The target is a bacterial DUSAM domain-containing protein.

Target sequence: MNEQHDWDKVREWEKRLDQDQVLAPDVTDLIRRVARDVAIPEEEAQRAVGTPIAATMLLREMSRRIREGSRRLMRAISEANRRKEAGDAAGARKILEEVLAAEIVPLYRQHVEAELSYLE

Starting nanobody, numbered sequentially along the chain: DVQLVESGGGLVQAGGSLRLSCAASGFTFSGLLMYWGRQAPGKGREWVSGIDTTGGATAYASSVKGRFTISRDNAKNTLYLQMNNLKPEDTALYYCARRDISGDSSPRLAYDHWGQGTQVTVSS

This is the structural model for those sequences.
């Protein structure tokens, strides 16, 4: 049985903004796990799961970090590859380094680091 | 063991279409960004397209943008590349790939675990 990934679950819950079950144990456990994934402090996540409004707001913020971060990463990878194909490896590196300098989501940072390694 | 198995290639006339599939196993497919690449005979490897973990964000090489569409089905652990309006220049061995992000610090593993690939040949 293929289990849905935590980030897919967050996206589905965020789309259902008035969910009655936002404080159900499986949802609050999901919030705590994904908060770590997207660089939200454990203390902040613990406070948020105390009320439905705060839990909903945190789900929205986590979804925003996931969505906006992946868009930035994909754009940067596309431009870096364009620069590399044009023989501008230094330009490609600079694009990726600029994303890495601003990105806080660990998975996205790891991907940028891997892309930088590939340029060498 | 990580495995990536590409299929759907073949011989097609210019202007035609093909849909490539990549079946993934041995890792959490839905947790990783995935890529398509290609290699024409006698040439280096070329990045073709990438997709985020959910399929919401995509990116394409300029040579294929508007003609190719990357997608994924996380429930089936499958990556797709829909290729339309194919040109002879698209003739290549196509492969799916993931980046090694497991914390391995070796730079030579930047592309991790690609399969044998699937051949696409576009005749004029």
């Amino acid at each position: 049985m293929n289990e849905q990934h935590d980030w897919d679950k967050v996206r589905e819950w965020e789309k259902r903004l008035d969910q009655d079950q936002v404080l159900a144990p499986d949802v609050t456990d999901l919030i705590r796990r994904v908060a770590r994934d997207v660089a939200i402090p454990e203390e902040e996540a613990q406070r948020a799961v105390g009320t439905p409004i705060a839990a909903t707001m945190l789900l929205r913020e986590m979804s925003r970090r996931i969505r906006e971060g992946s868009r930035r990463l994909m754009r940067a990878i596309s431009e870096a590859n364009r620069r590399k194909e044009a023989g501008d490896a230094a330009g490609a590196r600079k694009i990726l380094e600029e994303v890495l300098a601003a990105e806080i989501v660990p998975l996205y940072r790891q991907h940028v680091e891997a892309e930088l390694s590939y340029l060498e | 063991d990580v495995q990536l198995v590409e299929s759907g290639g073949g011989l097609v006339q210019a202007g035609g279409s093909l849909r490539l599939s990549c079946a993934a196993s041995g890792f959490t497919f839905s947790g990783l960004l995935m890529y398509w690449g290609r290699q024409a005979p006698g040439k280096g490897r070329e990045w073709v397209s990438g997709i985020d973990t959910t399929g919401g964000a995509t990116a394409y090489a300029s040579s294929v943008k508007g003609r190719f569409t990357i997608s994924r089905d996380n429930a089936k652990n499958t990556l797709y590349l829909q290729m339309n309006n194919l040109k002879p220049e698209d003739t290549a061995l196509y492969y799916c790939a993931r980046r090694d992000i497991s914390g391995d610090s070796s730079p030579r593993l930047a592309y991790d675990h690609w399969g044998q690939g699937t051949q696409v040949t576009v005749s004029s």

All structures and binding outcomes described here come from computation rather than measurement.

## Mutant 1: Gly31His

Gly31, in the binder's CDR1, only grazes target His5 and Leu107. In predicted binding, Gly31His has the advantage over the starting design and becomes the working design. The histidine hydrogen-bonds to target His5 and rests against His5, Trp7 and Leu107, probably filling space that glycine leaves empty. Binder Thr53 also gains hydrogen bonds to target Ser70.

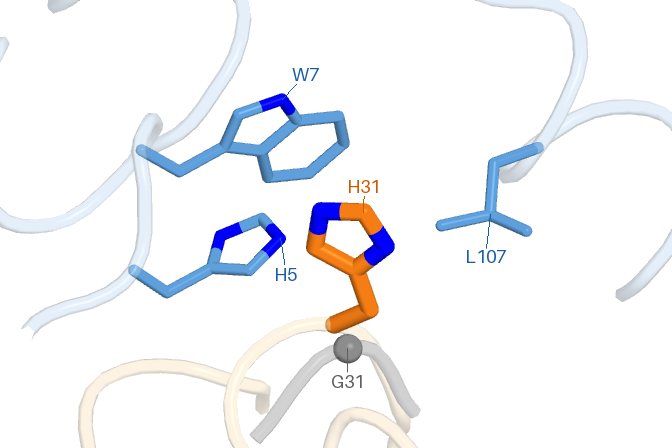
Gly31His beside target His5, Trp7 and Leu107, with the old residue gray, the new one orange and target residues blue. Dashes in these pictures mark polar contacts in a single prediction; the text goes by what most predictions agree on, which may be fewer bonds.

## Mutant 2: Ser30Ile

Ser30 of CDR1 lightly contacts target His5 and Asp8. The predicted outcome of Ser30Ile for target engagement is a loss, so serine stays. Isoleucine leans on target His5 but cannot hydrogen-bond, which may suit the neighboring acid poorly.

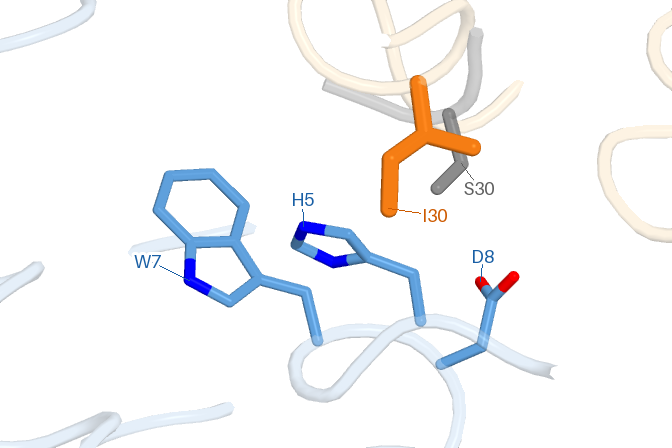
Ser30Ile with target His5, Trp7 and Asp8.

## Mutant 3: Asp52Tyr and Arg108Met

Asp52 of CDR2 hydrogen-bonds to target Ser70 and lies against Arg71 and Met74, while Arg108 of CDR3 brushes target Tyr118. With Asp52Tyr and Arg108Met, the binder is expected to grip far worse, and both are dropped. No reliable pose emerges. A bulky ring may not fit the aspartate's polar site, though the two effects cannot be separated.

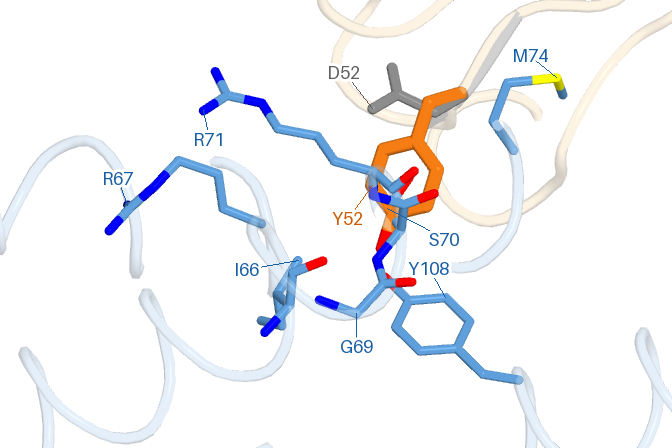
Asp52Tyr superimposed on the earlier pose, near target Ser70, Arg71 and Met74.

## Mutant 4: Ser106Met and Asp112Tyr

In CDR3, Ser106 has no lasting target contact, and Asp112 hydrogen-bonds to target Tyr118. When Ser106Met and Asp112Tyr are modeled, the complex is stabilized, and both are kept. Neither new residue steadily touches the target, so the benefit may be indirect: binder His31 and Ile101 gain backbone hydrogen bonds to target His111 and Gln110, respectively, although some packing is lost.

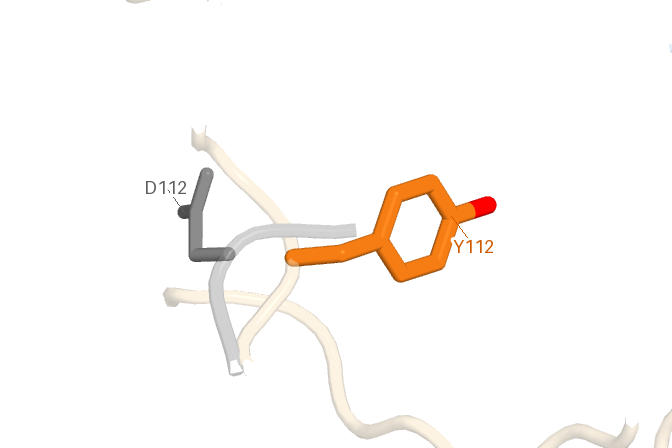
Asp112Tyr, with no target residue close enough to draw.

## Mutant 5: Gly56Glu, Gly103Ser and Tyr111Phe

Gly56 of CDR2 skims target Arg71. In CDR3, Gly103 skims target Gln110 and Tyr111 rests on target Tyr118. For the Gly56Glu, Gly103Ser and Tyr111Phe mutant, predicted binding strength shrinks, and the working design stands. Glu56 forms no salt bridge with nearby target Arg67 or Arg71, Ser103 has no steady partner, and Phe111 scarcely reaches target Tyr118. The backbone hydrogen bonds gained in mutant 4 also disappear, which may contribute.

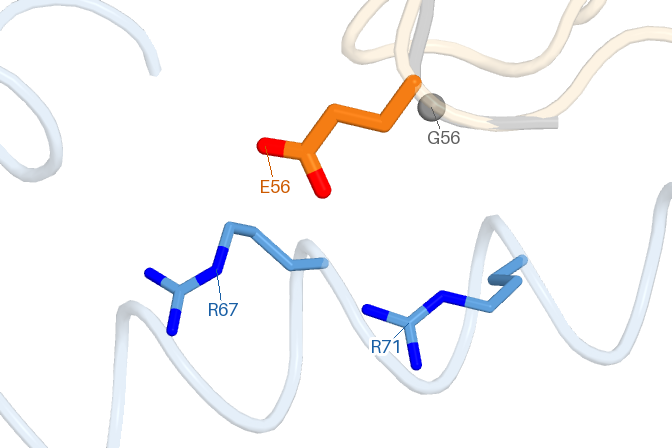
Gly56Glu with target Arg67 and Arg71.

## Mutant 6: Ala59Val and Pro107Ser

Ala59 of CDR2 just reaches target Met74 and Ser78, and Pro107 of CDR3 grazes target Ser117 and Glu120. Comparing Ala59Val plus Pro107Ser with the working design, the computed advantage goes to the mutant, and both are carried forward. Val59 settles against target Met74, a plausible hydrophobic gain, while Ser107 only brushes target Tyr118. This comparison alone cannot divide the credit.

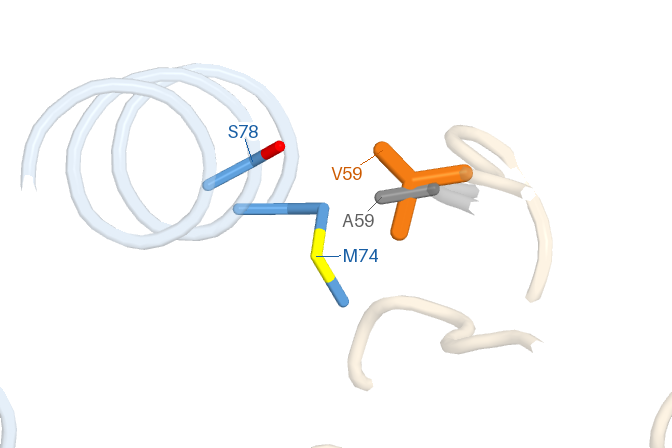
Ala59Val with target Met74 and Ser78.

## Mutant 7: Asp52Asn and Gly103Asn

Binder Asp52 hydrogen-bonds to target Ser70 and the Arg71 backbone, whereas binder Gly103 now has no steady partner. The predicted result of Asp52Asn with Gly103Asn is a large loss of engagement, and neither is kept. The binder cannot be placed confidently. Asparagine removes the charge at 52 and replaces a hydrogen-bond acceptor with a donor, possibly disrupting those bonds, but position 103 may also matter.

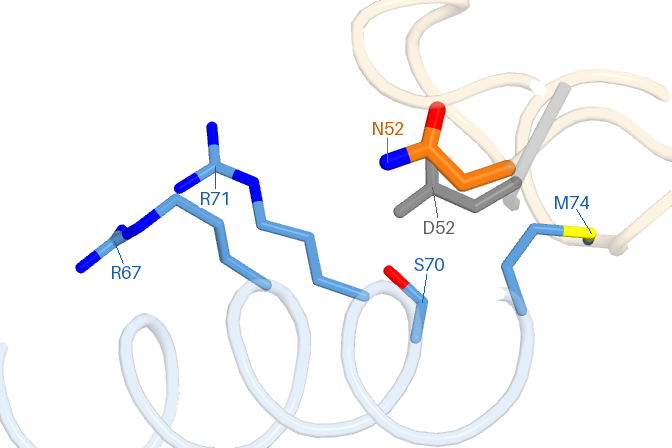
Asp52Asn with target Arg67, Ser70, Arg71 and Met74.

## Mutant 8: Gly50Phe and Ile101His

Gly50 of CDR2 grazes target Met74. Ile101 of CDR3 lies against target Gln110, His111 and Ala114, with a backbone hydrogen bond to Gln110. With Gly50Phe and Ile101His, the predicted grip is far weaker, and the pair is discarded. The pose is too uncertain to assign contacts. Crowding at 50 or loss of aliphatic packing at 101 could be responsible.

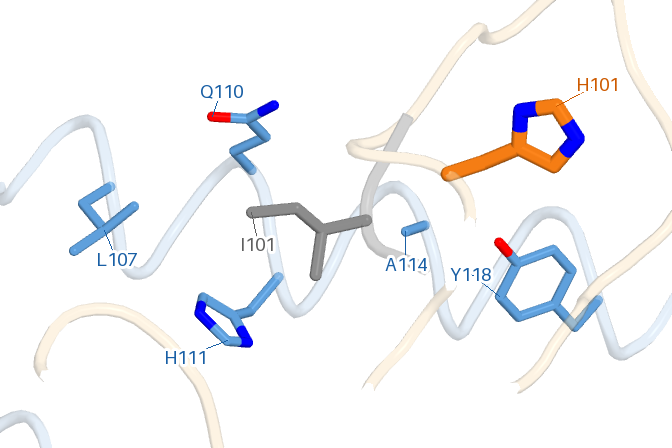
Ile101His superimposed on the earlier pose, near target Gln110, His111 and Ala114.

## Mutant 9: Leu32Tyr and Leu109Ser

Leu32 of CDR1 lightly touches target His111, and Leu109 of CDR3 makes no persistent contact. When Leu32Tyr and Leu109Ser are modeled, the complex is essentially unaffected, so the working design stays. Binder Gly103 gains a backbone hydrogen bond to target Tyr118, but both mutated residues remain peripheral, which probably explains the tolerance.

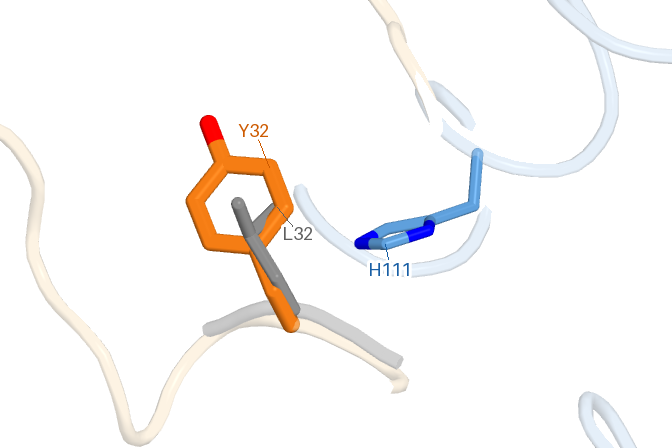
Leu32Tyr with target His111.

## Mutant 10: Met106Ser and Leu109Ser

Neither Met106 nor Leu109 of CDR3 holds on to the target. For the Met106Ser and Leu109Ser mutant, computed binding strength persists at about the same level, and neither is adopted. The serines also lack steady contacts, suggesting that the interface needs neither hydrophobic side chain.

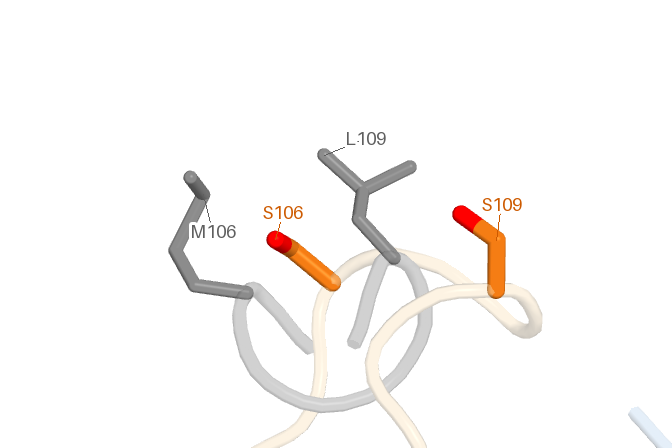
Met106Ser and Leu109Ser, with no target residue near enough to show.

## Mutant 11: Leu33Phe and Gly50Ala

Leu33 of CDR1 nestles against target Leu73 and Met74, and binder Gly50 borders the same methionine. Against Leu33Phe plus Gly50Ala, the working design has a large predicted advantage and is retained. The mutant has no dependable pose. Both mutations add bulk beside one hydrophobic patch, so either or both may overfill it.

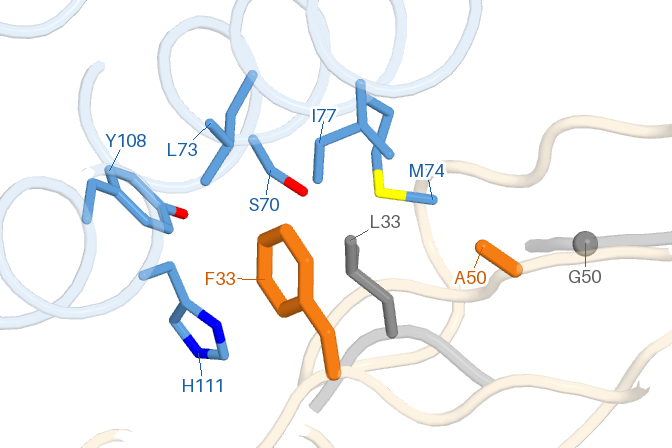
Leu33Phe and Gly50Ala with target Leu73, Met74, Ile77 and His111.

## Mutant 12: Leu32Tyr and Gly103Leu

Binder Leu32 skims target His111, and binder Gly103 has no regular contact. The modeled outcome of Leu32Tyr with Gly103Leu is no appreciable change in engagement, and neither is taken up. Tyr32 remains marginal, while Leu103 meets target Glu113 and Ala114. Added packing here apparently offers little.

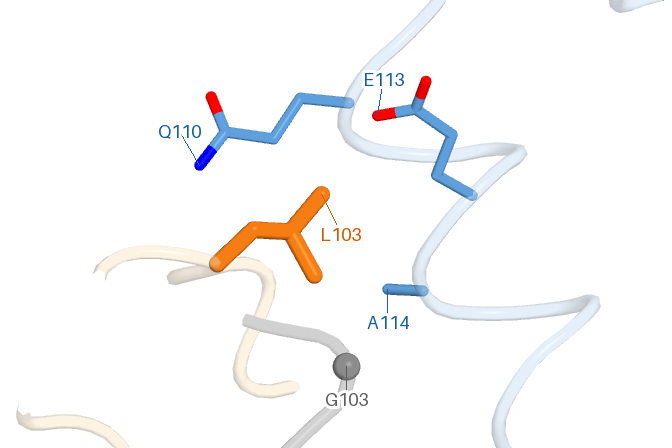
Gly103Leu with target Gln110, Glu113 and Ala114.

## Mutant 13: Ser30Arg and Ala57Trp

Binder Ser30 now hydrogen-bonds to target Asp8, and Ala57 of CDR2 sits against target Arg71 and Met74. With Ser30Arg and Ala57Trp, the binder is predicted to grip about as well, leaving the working design unchanged. Arg30 forms a salt bridge with target Asp8 and contacts His5 and Trp7, while Trp57 extends to target Arg75. Lost packing by binder Thr28, Thr54 and Val59 may cancel these gains.

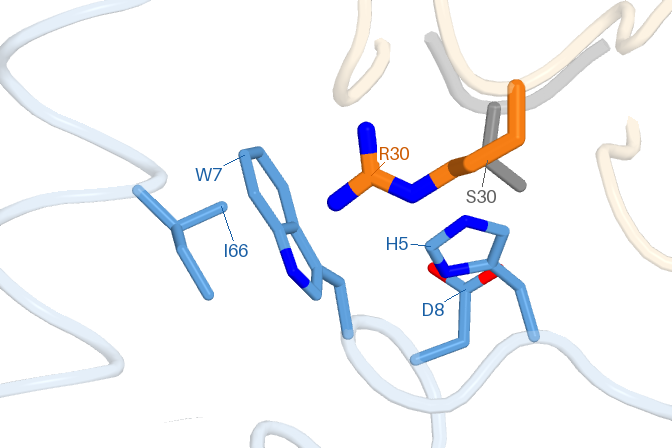
Ser30Arg with target His5, Trp7, Asp8 and Ile66.

## Mutant 14: Val59Ala, Met106Ser and Leu109Ser

Binder Val59 presses against target Met74, while binder Met106 and Leu109 lack stable contacts. For the Val59Ala, Met106Ser and Leu109Ser mutant, expected binding strength falls, and the set is dropped. Ala59 hardly reaches target Met74 and Ser78, and the serines remain unengaged. Because the same serines are neutral in mutant 10, the loss points to Val59Ala, probably through reduced hydrophobic contact.

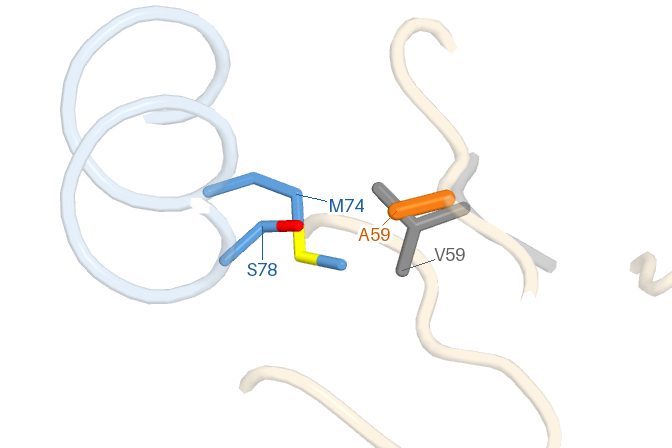
Val59Ala with target Met74 and Ser78.

## Mutant 15: Leu32Tyr, Leu109Ser and Tyr112Asp

Binder Leu32 grazes target His111, and Leu109 and Tyr112 of CDR3 have no steady partners. Leu32Tyr, Leu109Ser and Tyr112Asp together have the predicted advantage over the working design, and all are kept. Tyr32 and Ser109 only brush target His111 and Tyr118, respectively, and Asp112 makes no lasting contact. Since the first two mutations tie in mutant 9, restoring aspartate appears to tip the balance in this background. The contacts do not explain why.

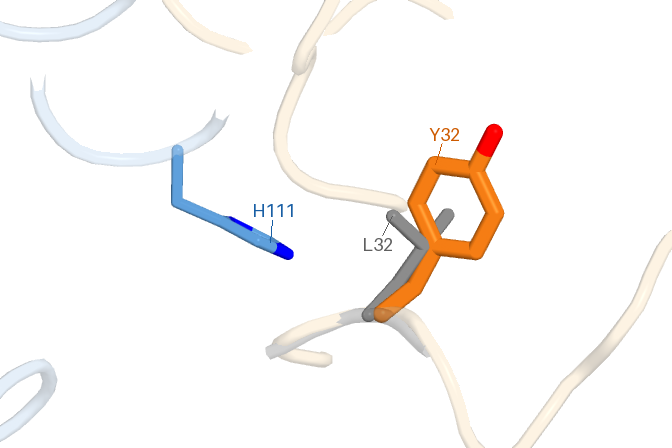
Leu32Tyr beside target His111.

## Mutant 16: Leu33Glu and Gly103Arg

Binder Leu33 lies against target Leu73, Met74 and His111, while binder Gly103 skims target Ala114, Ser117 and Tyr118. When Leu33Glu and Gly103Arg are modeled, the complex is greatly destabilized, and both are rejected. No trustworthy pose remains. Placing a charge against the hydrophobic patch is a likely cost, although the arginine may contribute.

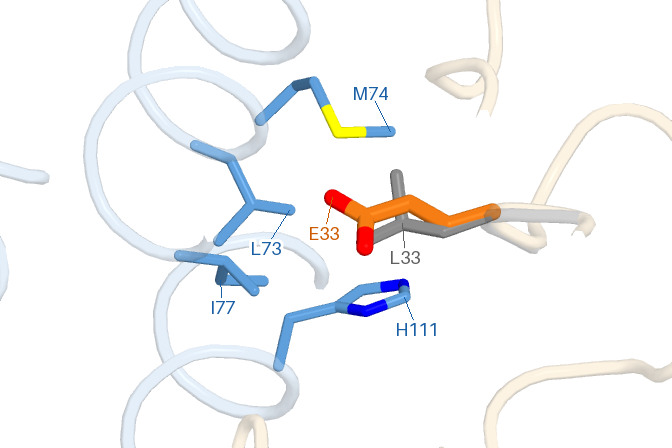
Leu33Glu superimposed on the earlier pose, near target Leu73, Met74, Ile77 and His111.

## Mutant 17: Ile101Val, Gly103Tyr and Ser107Pro

In CDR3, Ile101 contacts target Gln110 and His111, and Gly103 and Ser107 both graze target Tyr118. For the Ile101Val, Gly103Tyr and Ser107Pro mutant, predicted binding strength declines, so none is kept. Val101 retains the packing but lacks isoleucine's backbone hydrogen bond to target Gln110. Tyr103 merely skims that glutamine, and Pro107 has no steady contact. The loop may sit less well, though no single mutation can be blamed.

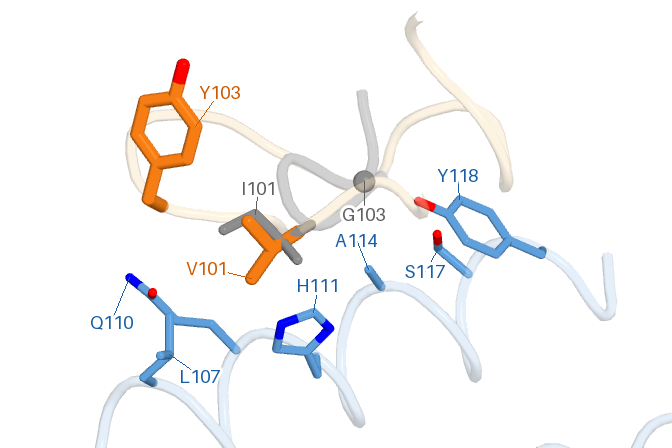
Ile101Val and Gly103Tyr with target Gln110, His111, Ala114 and Tyr118.

## The final design and the target's preferences

Mutant 15 is the best overall, with far better predicted binding than the start. It carries Gly31His, Leu32Tyr, Ala59Val, Ser106Met, Pro107Ser and Leu109Ser.

Final sequence: DVQLVESGGGLVQAGGSLRLSCAASGFTFSHYLMYWGRQAPGKGREWVSGIDTTGGATVYASSVKGRFTISRDNAKNTLYLQMNNLKPEDTALYYCARRDISGDSMSRSAYDHWGQGTQVTVSS

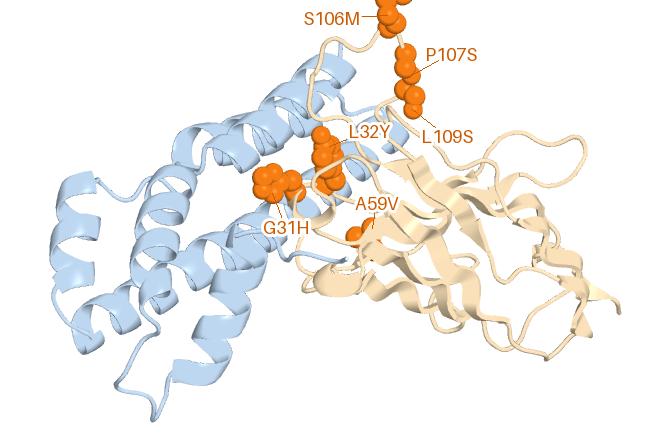
The final complex, with the target pale blue, the binder pale orange and side chains that differ from the start as orange spheres.

The predictions favor a binder that covers target Leu73 and Met74 with moderately sized hydrophobic side chains, Leu33 and Val59, beside a small Gly50. Polar contacts surround this patch: binder Asp52 and Thr53 hydrogen-bond to target Ser70, binder Arg99 pairs with target Glu115, and binder Asp100 engages target Tyr118. The models also favor histidine at binder position 31 against target His5 and Leu107, a polar residue at 30 facing target Asp8, and isoleucine at 101 against target Gln110 and His111.

Binder positions 32, 106 and 109 appear tolerant, and extra contacts alone do not ensure better predicted binding. The changes to avoid are an aromatic ring or a negative charge at 33, added bulk at 50, replacement of Asp52 and histidine at 101. Each accompanies a large predicted loss, although always alongside a second mutation.